Side-chain replacements in a nanobody designed against a bacterial hemerythrin domain

The target was a hemerythrin HHE cation binding domain-containing protein from Sphingomonas palmae, and the sequence used may cover only one of its domains. The site was a mostly helical surface on which charged and polar side chains surrounded a small nonpolar patch. Nothing was measured in a laboratory: the structures and the effect of each replacement on binding were all computed predictions.

Target sequence: MHDDHDRVHSLVAALRDQLGSDGPACAVTFARLRWSLTSDLLRHMALERLLLSRLQNTRDLRERCDQDERTFREHVARWPACAMQTRWHEYRSEFTAVLRLIEARLQFEQARRLTAAAPVGEVQRRSA

Starting nanobody: EVQLVESGGGLVQAGGSLRLSCVASGITISGRLMAWYRQPPGNERDWVATIQNGYIDYADSVKGRFTVSRDNAKNTLYLQMNSLEPEDTATYYCWDFRSRIWGQGTLVTVSS

Here is the predicted structure of the unmutated complex.
């Protein structure tokens, strides 16, 4: 659903806004946003994997989805709250890159779905 | 042992170009989540660009001017920097997500 895309995109933006130099702008808000992102993104990726499993010639796309999910799960496992609080600068650098990966994943999925919605057949550039 | 070594920095005039290299050893960079960061003098390290597989994203301040590429045969990540501005002056770092390793950095100075 496009609502999942919009929700995850909004969570990513809000989390980026929380990443201050010496800690989150608001610790309570940041914790809620992290939890929401983990829940919503993992559900979103499960739905994406299901969609891809119903289509032909998607092995590469499924493998990329699996790699992105493993990256996110590894990031979450590395950074319980106590580690994040004690090593904020390291966490901030890593989470910035991970959030950008998520955004680009969402943009890639949206572009693919718009292309896949085109009618079956050739799409040609108009010369006249 | 995992090691990332950046090179290609130097002094360049505004409007000029530089290509930075990040040579990796101890890992195979193909497909990995890697990133470029920069640290301007007296400031925090800022994100510049991220690559995983064929997917690449850039900070707004460098979009259209910087290009990341990866040469798997040379195990090297590149940052092509065009239309350089004095605000691009920084030490540039290569980073690998999985190993958590940073390079030592390469200094880029853009003079007006």
């Amino acid at each position: 659903m496009h609502d999942d895309h919009d929700r995850v995109h909004s969570l990513v933006a809000a989390l980026r806004d929380q990443l201050g130099s010496d800690g989150p702008a608001c610790a309570v808000t940041f914790a809620r946003l992290r939890w929401s992102l983990t829940s919503d993104l993992l559900r979103h990726m499960a739905l994406e994997r299901l969609l891809l499993s119903r289509l032909q010639n998607t092995r590469d796309l499924r493998e990329r989805c699996d790699q992105d999910e493993r990256t996110f799960r590894e990031h979450v496992a590395r950074w319980p709250a106590c580690a994040m609080q004690t090593r904020w600068h390291e966490y901030r650098s890593e989470f910035t890159a991970v959030l950008r990966l998520i955004e680009a994943r969402l943009q890639f999925e949206q572009a693919r779905r718009l292309t896949a919605a085109a009618p079956v057949g050739e799409v040609q550039r108009r010369s006249a | 042992e995992v090691q990332l070594v950046e090179s290609g920095g130097g002094l360049v005039q505004a409007g000029g170009s530089l290509r930075l290299s990040c040579v990796a050893s101890g890992i195979t960079i193909s497909g990995r989540l890697m990133a470029w960061y920069r640290q301007p003098p007296g400031n925090e390290r800022d994100w510049v660009a991220t690559i995983q597989n064929g997917y690449i994203d850039y900070a707004d301040s460098v979009k259209g001017r910087f290009t990341v590429s990866r040469d798997n045969a040379k195990n090297t990540l590149y940052l092509q920097m065009n239309s350089l501005e004095p605000e691009d002056t920084a030490t540039y770092y290569c980073w690998d997500f999985r190993s958590r390793i940073w390079g030592q950095g390469t200094l880029v100075t853009v003079s007006s």

Residues are numbered sequentially along each chain, not by an antibody scheme. The nanobody's CDR2 lay near the target's Gln67, Asp68 and Leu101, its CDR3 near Thr71, Arg78 and Glu94, and part of its framework over Ser93 and Thr96. Each step made one replacement in the nanobody and was compared with the parent sequence, meaning the best design up to that point.

The first step changed the nanobody's Arg100 to Leu. This CDR3 arginine rested against the target's Arg78, with its positive charge close to both that residue and Arg87. The replacement was expected to hurt binding badly, and the variant could not be placed reliably on the target. Any relief from charge repulsion was probably outweighed by putting a nonpolar group in very polar surroundings.

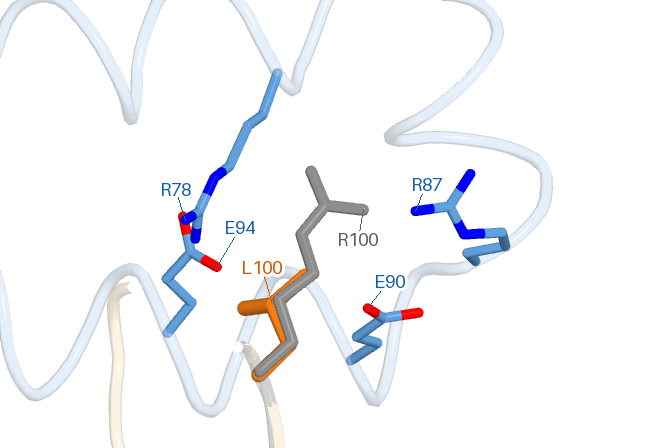
Arg100 to Leu, overlaid on the parent's pose, with the old side chain in gray, the new one in orange and the target's Arg78, Arg87, Glu90 and Glu94 in blue. Only one of the repeated predictions is pictured each time, with dashes for its possible hydrogen bonds; the text goes by what most predictions agree on, which may be fewer bonds.

Next came Ala59 to Leu, at a CDR2 position with no consistent target contact. This was expected to help, and Leu59 entered the parent sequence. The leucine did not engage the target either, but the nanobody's Trp47 gained contact with the target's Ala97. The benefit may have come indirectly, through the seating of nearby side chains.

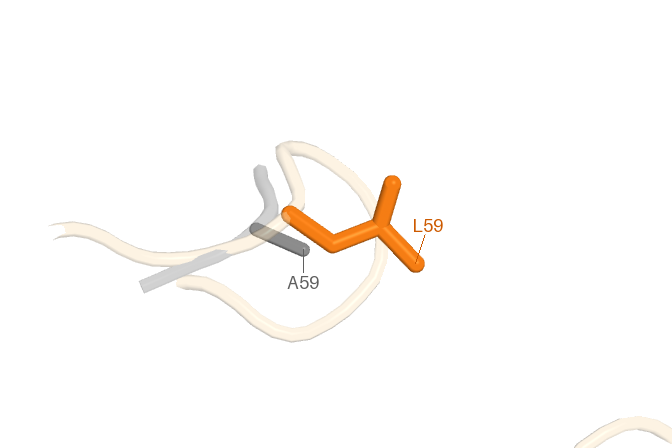
Ala59 to Leu, with no target residue near enough to draw.

Phe97 to Tyr added a hydroxyl to a CDR3 ring that lay among the target's Thr71, Glu74, His75, Arg78 and Glu94. It was expected to hurt severely. The tyrosine made hydrogen bonds to the target backbone at Thr71 and His75, but lost the packing with Glu74, His75 and Glu94, and the nanobody's Trp47 lost its new contact. Accommodating the hydroxyl probably shifted the ring out of a close fit.

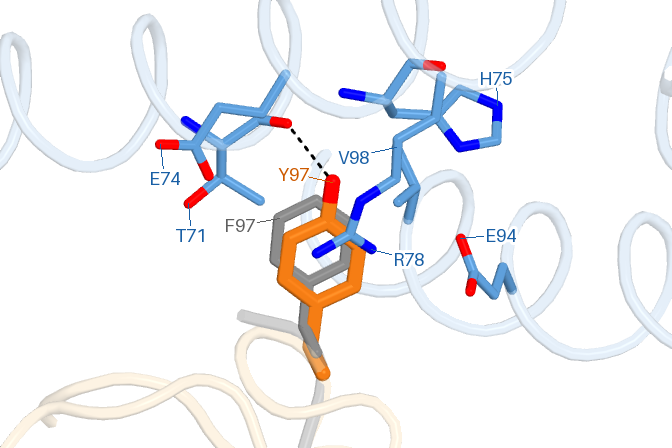
Phe97 to Tyr among the target's Thr71, Glu74, His75, Arg78, Glu94 and Val98.

In CDR2, Gly54 to Asn put a side chain where there had been no lasting target contact. The change was expected to hurt and was dropped. The asparagine only grazed the target's Arg64, and contacts gained by the nanobody's Thr50 and Tyr58 left the loss unexplained. The loop may favor a backbone shape that glycine adopts most easily.

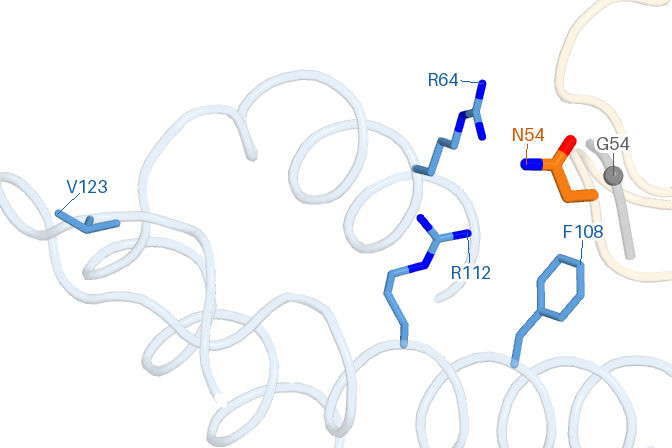
Gly54 to Asn near the target's Arg64 and Phe108.

Leu33 to Ser shortened a CDR1 side chain that just reached the target's Thr71, Val98 and Leu101. This was expected to hurt greatly, and no dependable binding arrangement emerged. A small polar residue probably left this largely nonpolar patch uncovered.

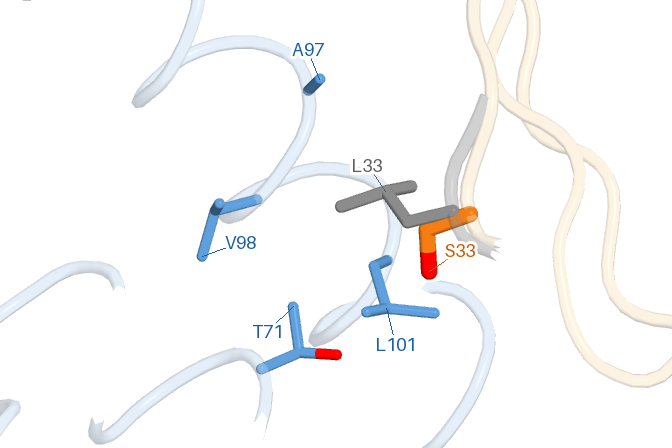
Leu33 to Ser, overlaid on the parent's pose, with the target's Thr71, Ala97, Val98 and Leu101.

The following step was Asn53 to Phe. The CDR2 asparagine leaned on the target's Arg64 and formed a hydrogen bond with Gln67. The replacement was expected to hurt substantially. The ring touched both residues but could not make that bond, and the nanobody's Tyr55 lost its packing against the target's Leu101 and Arg105. The added bulk may have disturbed the loop.

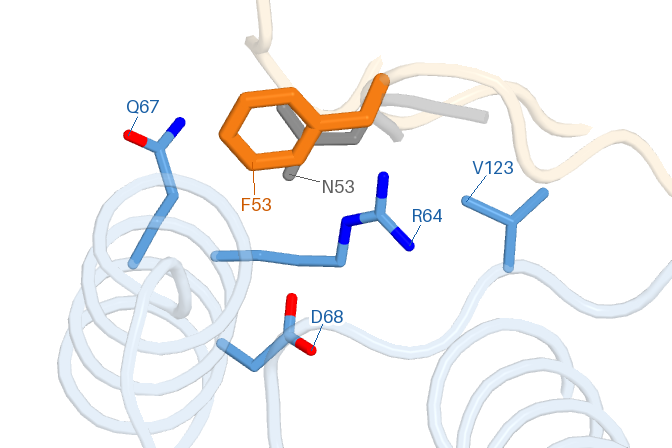
Asn53 to Phe beside the target's Arg64, Gln67 and Asp68.

Asn53 to Asp kept the size of the residue that met the target's Arg64 and Gln67, while making it negative. It too was expected to hurt badly, and the complex became uncertain. Aspartate lacks the amide's hydrogen-bond donor and would bring its charge near the target's Asp68. The two variants together suggested a need for a small, neutral polar group.

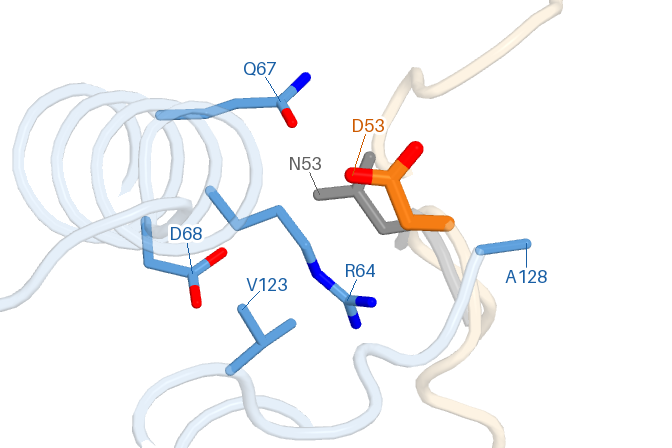
Asn53 to Asp with the target's Arg64, Gln67 and Asp68.

The nanobody's Arg100 to Glu reversed the charge next to the target's Arg78 and Arg87. Binding was expected to be hurt severely, with no trustworthy placement on the target. The target's Glu90 and Glu94 were also nearby, so the glutamate may have traded one repulsion for another.

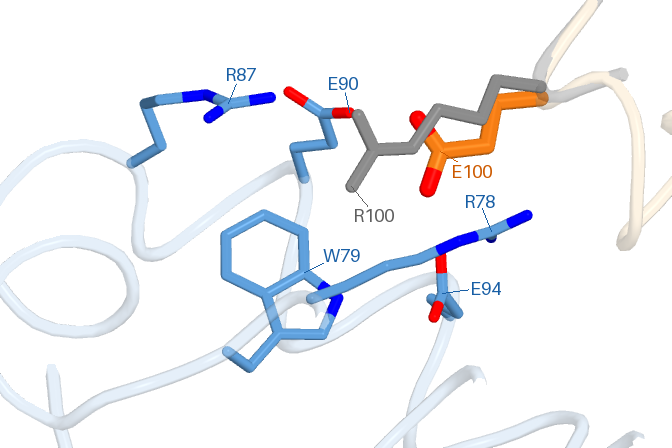
Arg100 to Glu, overlaid on the parent's pose, with the target's Arg78, Arg87, Glu90 and Glu94.

Leu33 to Phe enlarged the CDR1 residue that brushed the target's Thr71, Val98 and Leu101. This was expected to help, and Phe33 was carried forward. The ring sat firmly against those residues and Ala97, probably filling space that leucine had left open. Elsewhere, the nanobody's Glu44 gained a salt bridge to the target's Arg92, while its Tyr55 and Tyr58 gained hydrogen bonds to the target's Arg105 and Arg100, respectively.

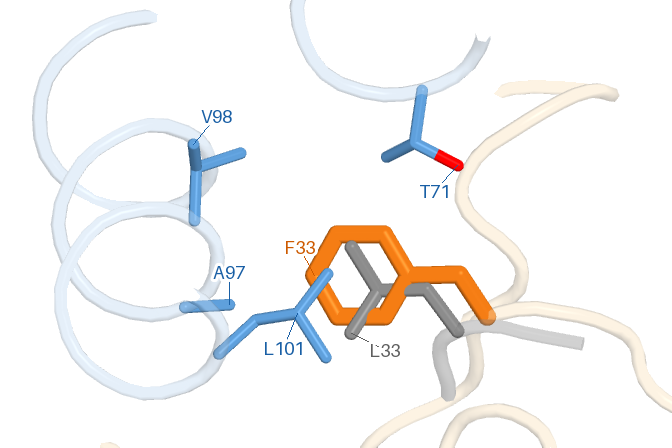
Leu33 to Phe against the target's Thr71, Ala97, Val98 and Leu101.

Phe33 to Tyr then added a hydroxyl to the ring covering the target's Thr71, Ala97, Val98 and Leu101. The step was expected to hurt heavily, and it gave no reliable complex. The patch probably offered neither room nor a good partner for a buried hydroxyl.

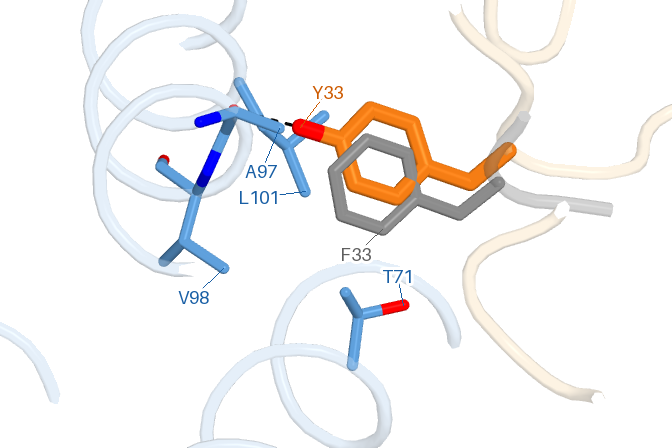
Phe33 to Tyr with the target's Thr71, Ala97, Val98 and Leu101.

Phe33 to Trp placed a larger ring system over the same target residues. It was likewise expected to hurt greatly, leaving the nanobody's position unresolved. Taken with serine, leucine and tyrosine, this suggested a nonpolar space that phenylalanine filled and anything bigger overfilled.

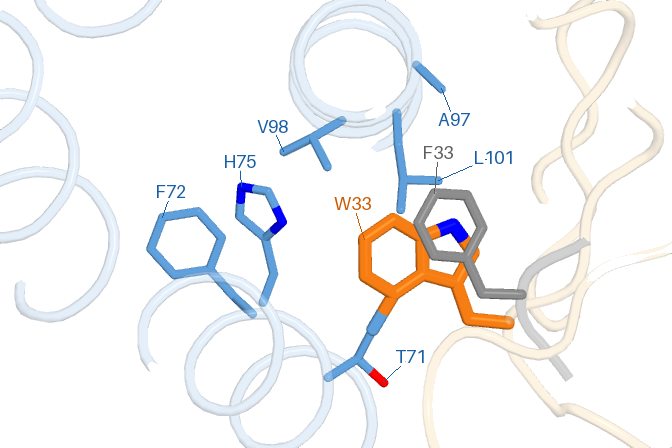
Phe33 to Trp near the target's Thr71, Phe72, His75, Val98 and Leu101.

Arg98 to Pro altered a CDR3 residue whose backbone was hydrogen bonded to the target's Arg78. It was expected to hurt by a wide margin. The proline held no regular target contact, and the nanobody's Gln52, Asn53 and Tyr55 each lost an interaction. Its rigid ring probably reshaped CDR3 and shifted the whole nanobody.

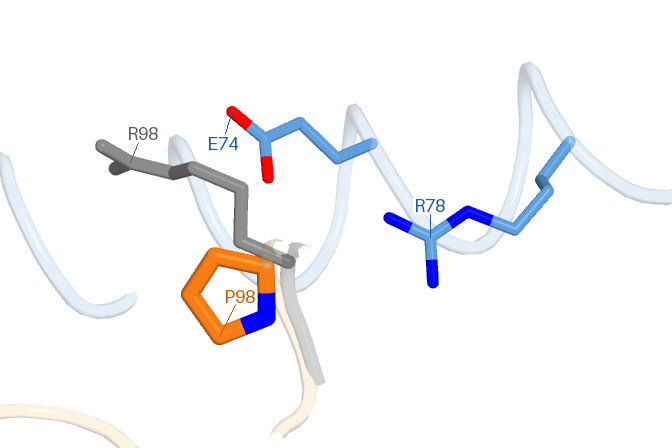
Arg98 to Pro beside the target's Glu74 and Arg78.

Tyr55 to Phe removed the hydroxyl from a CDR2 residue that lay against the target's Asp68, Leu101, Arg105 and Phe108 and formed a hydrogen bond with Arg105. It was expected to make little difference, so the parent sequence stood. The hydrogen bond disappeared, as did the salt bridge from the nanobody's Glu44, but the ring kept its packing and also reached the target's Arg64. The ring seemed to matter more than the hydroxyl.

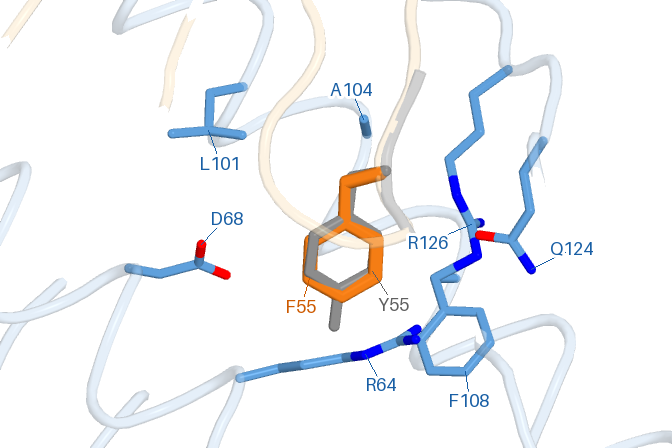
Tyr55 to Phe among the target's Arg64, Asp68, Leu101, Ala104 and Phe108.

Tyr58 to Asp changed a CDR2 residue that bonded to the target's Arg100 through its backbone. This was expected neither to help nor to hurt, and it was not kept. The aspartate made only glancing contact with that arginine, which suggested that the position contributed little.

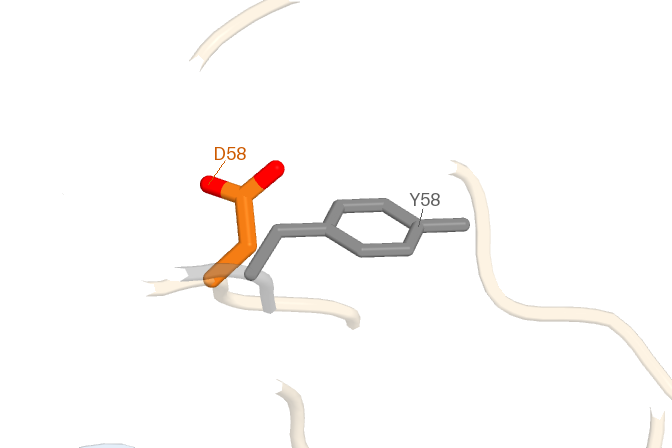
Tyr58 to Asp, with no target residue close enough to show.

The next replacement was the nanobody's Arg100 to Asn. In the current parent sequence, the arginine still lay by the target's Arg78 and Arg87 and also formed a salt bridge with Glu90. The change was expected to hurt. Asparagine kept the contact with Arg78 but lost the bridge, and a new one between the nanobody's Arg98 and the target's Glu74 did not compensate. Leucine, glutamate and asparagine all lacked arginine's reach and positive charge, which probably explained their shared disadvantage.

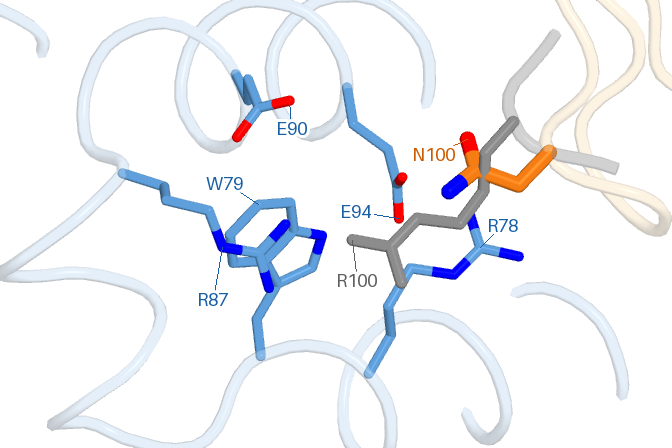
Arg100 to Asn with the target's Arg78, Arg87, Glu90 and Glu94.

Asp57 to Val removed a CDR2 carboxylate that formed a salt bridge with the target's Arg100. The replacement was expected to help, and Val57 joined the parent sequence. Valine touched the target's Arg100 and Ala104 only lightly, so the contacts did not account for the gain. The aspartate had sat near the target's Glu103 in the starting design, and repulsion or the cost of shedding water may have outweighed its bridge.

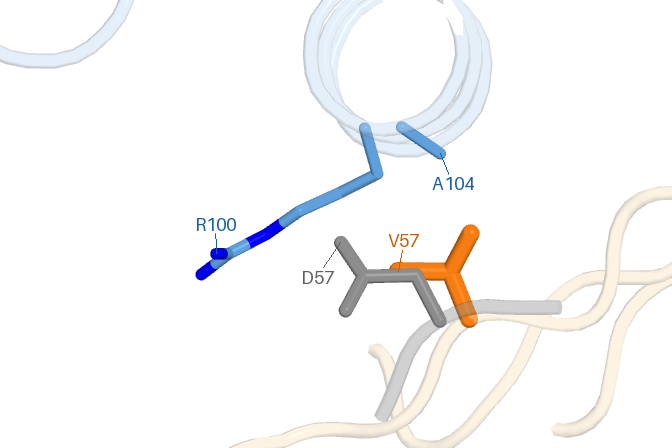
Asp57 to Val next to the target's Arg100 and Ala104.

Gln52 to Asn shortened a CDR2 side chain that rested on the target's Gln67 and Leu101 and made hydrogen bonds to Asp68 and Thr71. It was expected to leave binding about the same, and glutamine stayed. Asparagine retained the bond to Asp68 and the contact with Leu101, which may have been sufficient.

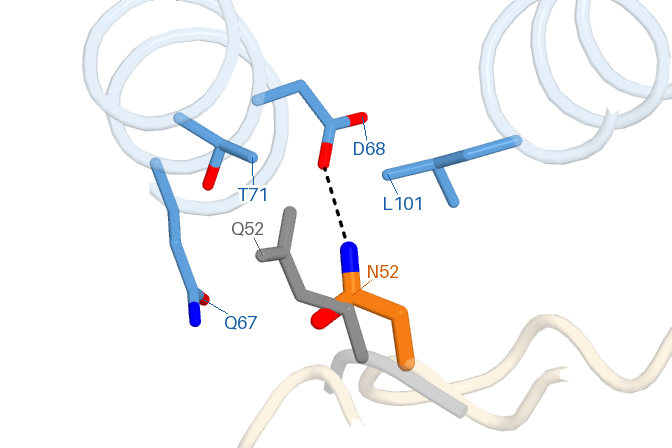
Gln52 to Asn with the target's Gln67, Asp68, Thr71 and Leu101.

Gln52 to Arg offered a longer, charged side chain to the same target residues. Again no real change was expected, and the parent sequence was retained. Arginine formed a salt bridge with the target's Asp68 and hydrogen bonds to Thr71 and the backbone of Gln67, while still touching Leu101. The cost of burying and ordering it may have offset these bonds.

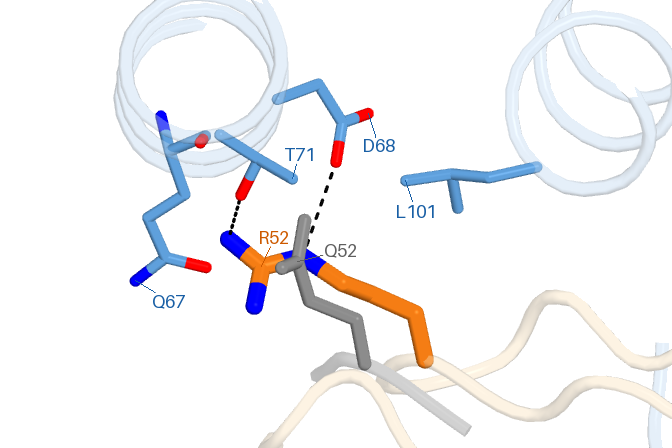
Gln52 to Arg with the target's Gln67, Asp68, Thr71 and Leu101.

The best design combined Ala59 to Leu, Leu33 to Phe and Asp57 to Val. It was expected to bind far better than the starting nanobody, and its interface was predicted with confidence.

Final nanobody: EVQLVESGGGLVQAGGSLRLSCVASGITISGRFMAWYRQPPGNERDWVATIQNGYIVYLDSVKGRFTVSRDNAKNTLYLQMNSLEPEDTATYYCWDFRSRIWGQGTLVTVSS

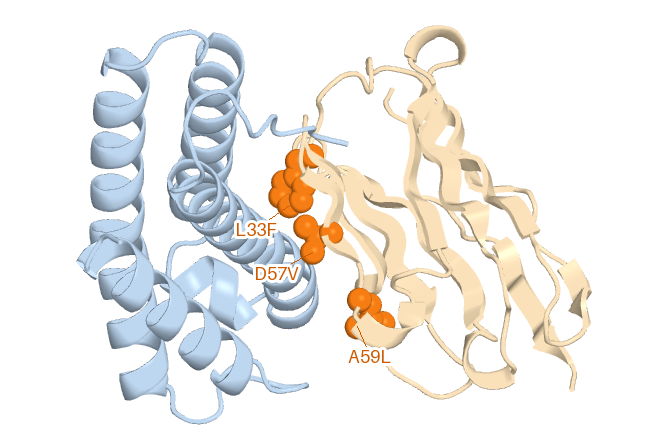
The whole final complex, with the target in pale blue, the nanobody in pale orange and the side chains that differ from the start as orange spheres.

The predictions favored a binder built around two closely fitted phenylalanines: Phe33 on the target's Ala97, Val98 and Leu101 patch, and Phe97 between the target's Thr71, His75, Arg78 and Glu94. A hydroxyl was disfavored on either ring, as was a smaller or larger residue at position 33. In CDR3, they favored the nanobody's Arg100 reaching the target's Glu90, despite the neighboring positive charges, and no proline at position 98, whose backbone met the target's Arg78. The framework residues Tyr37, Trp47 and Trp102, with Trp95 of CDR3, covered the target's helix from Ser93 to Arg100, although none was varied.

In CDR2, the predictions favored keeping Asn53 and Gly54, with Val at position 57 and Leu at 59. Position 52 accepted Gln, Asn or Arg, each able to bond to the target's Asp68, position 55 accepted Tyr or Phe, and position 58 tolerated Asp. Extra hydrogen bonds and salt bridges did not by themselves improve predicted binding, and were best avoided where they disturbed the aromatic packing.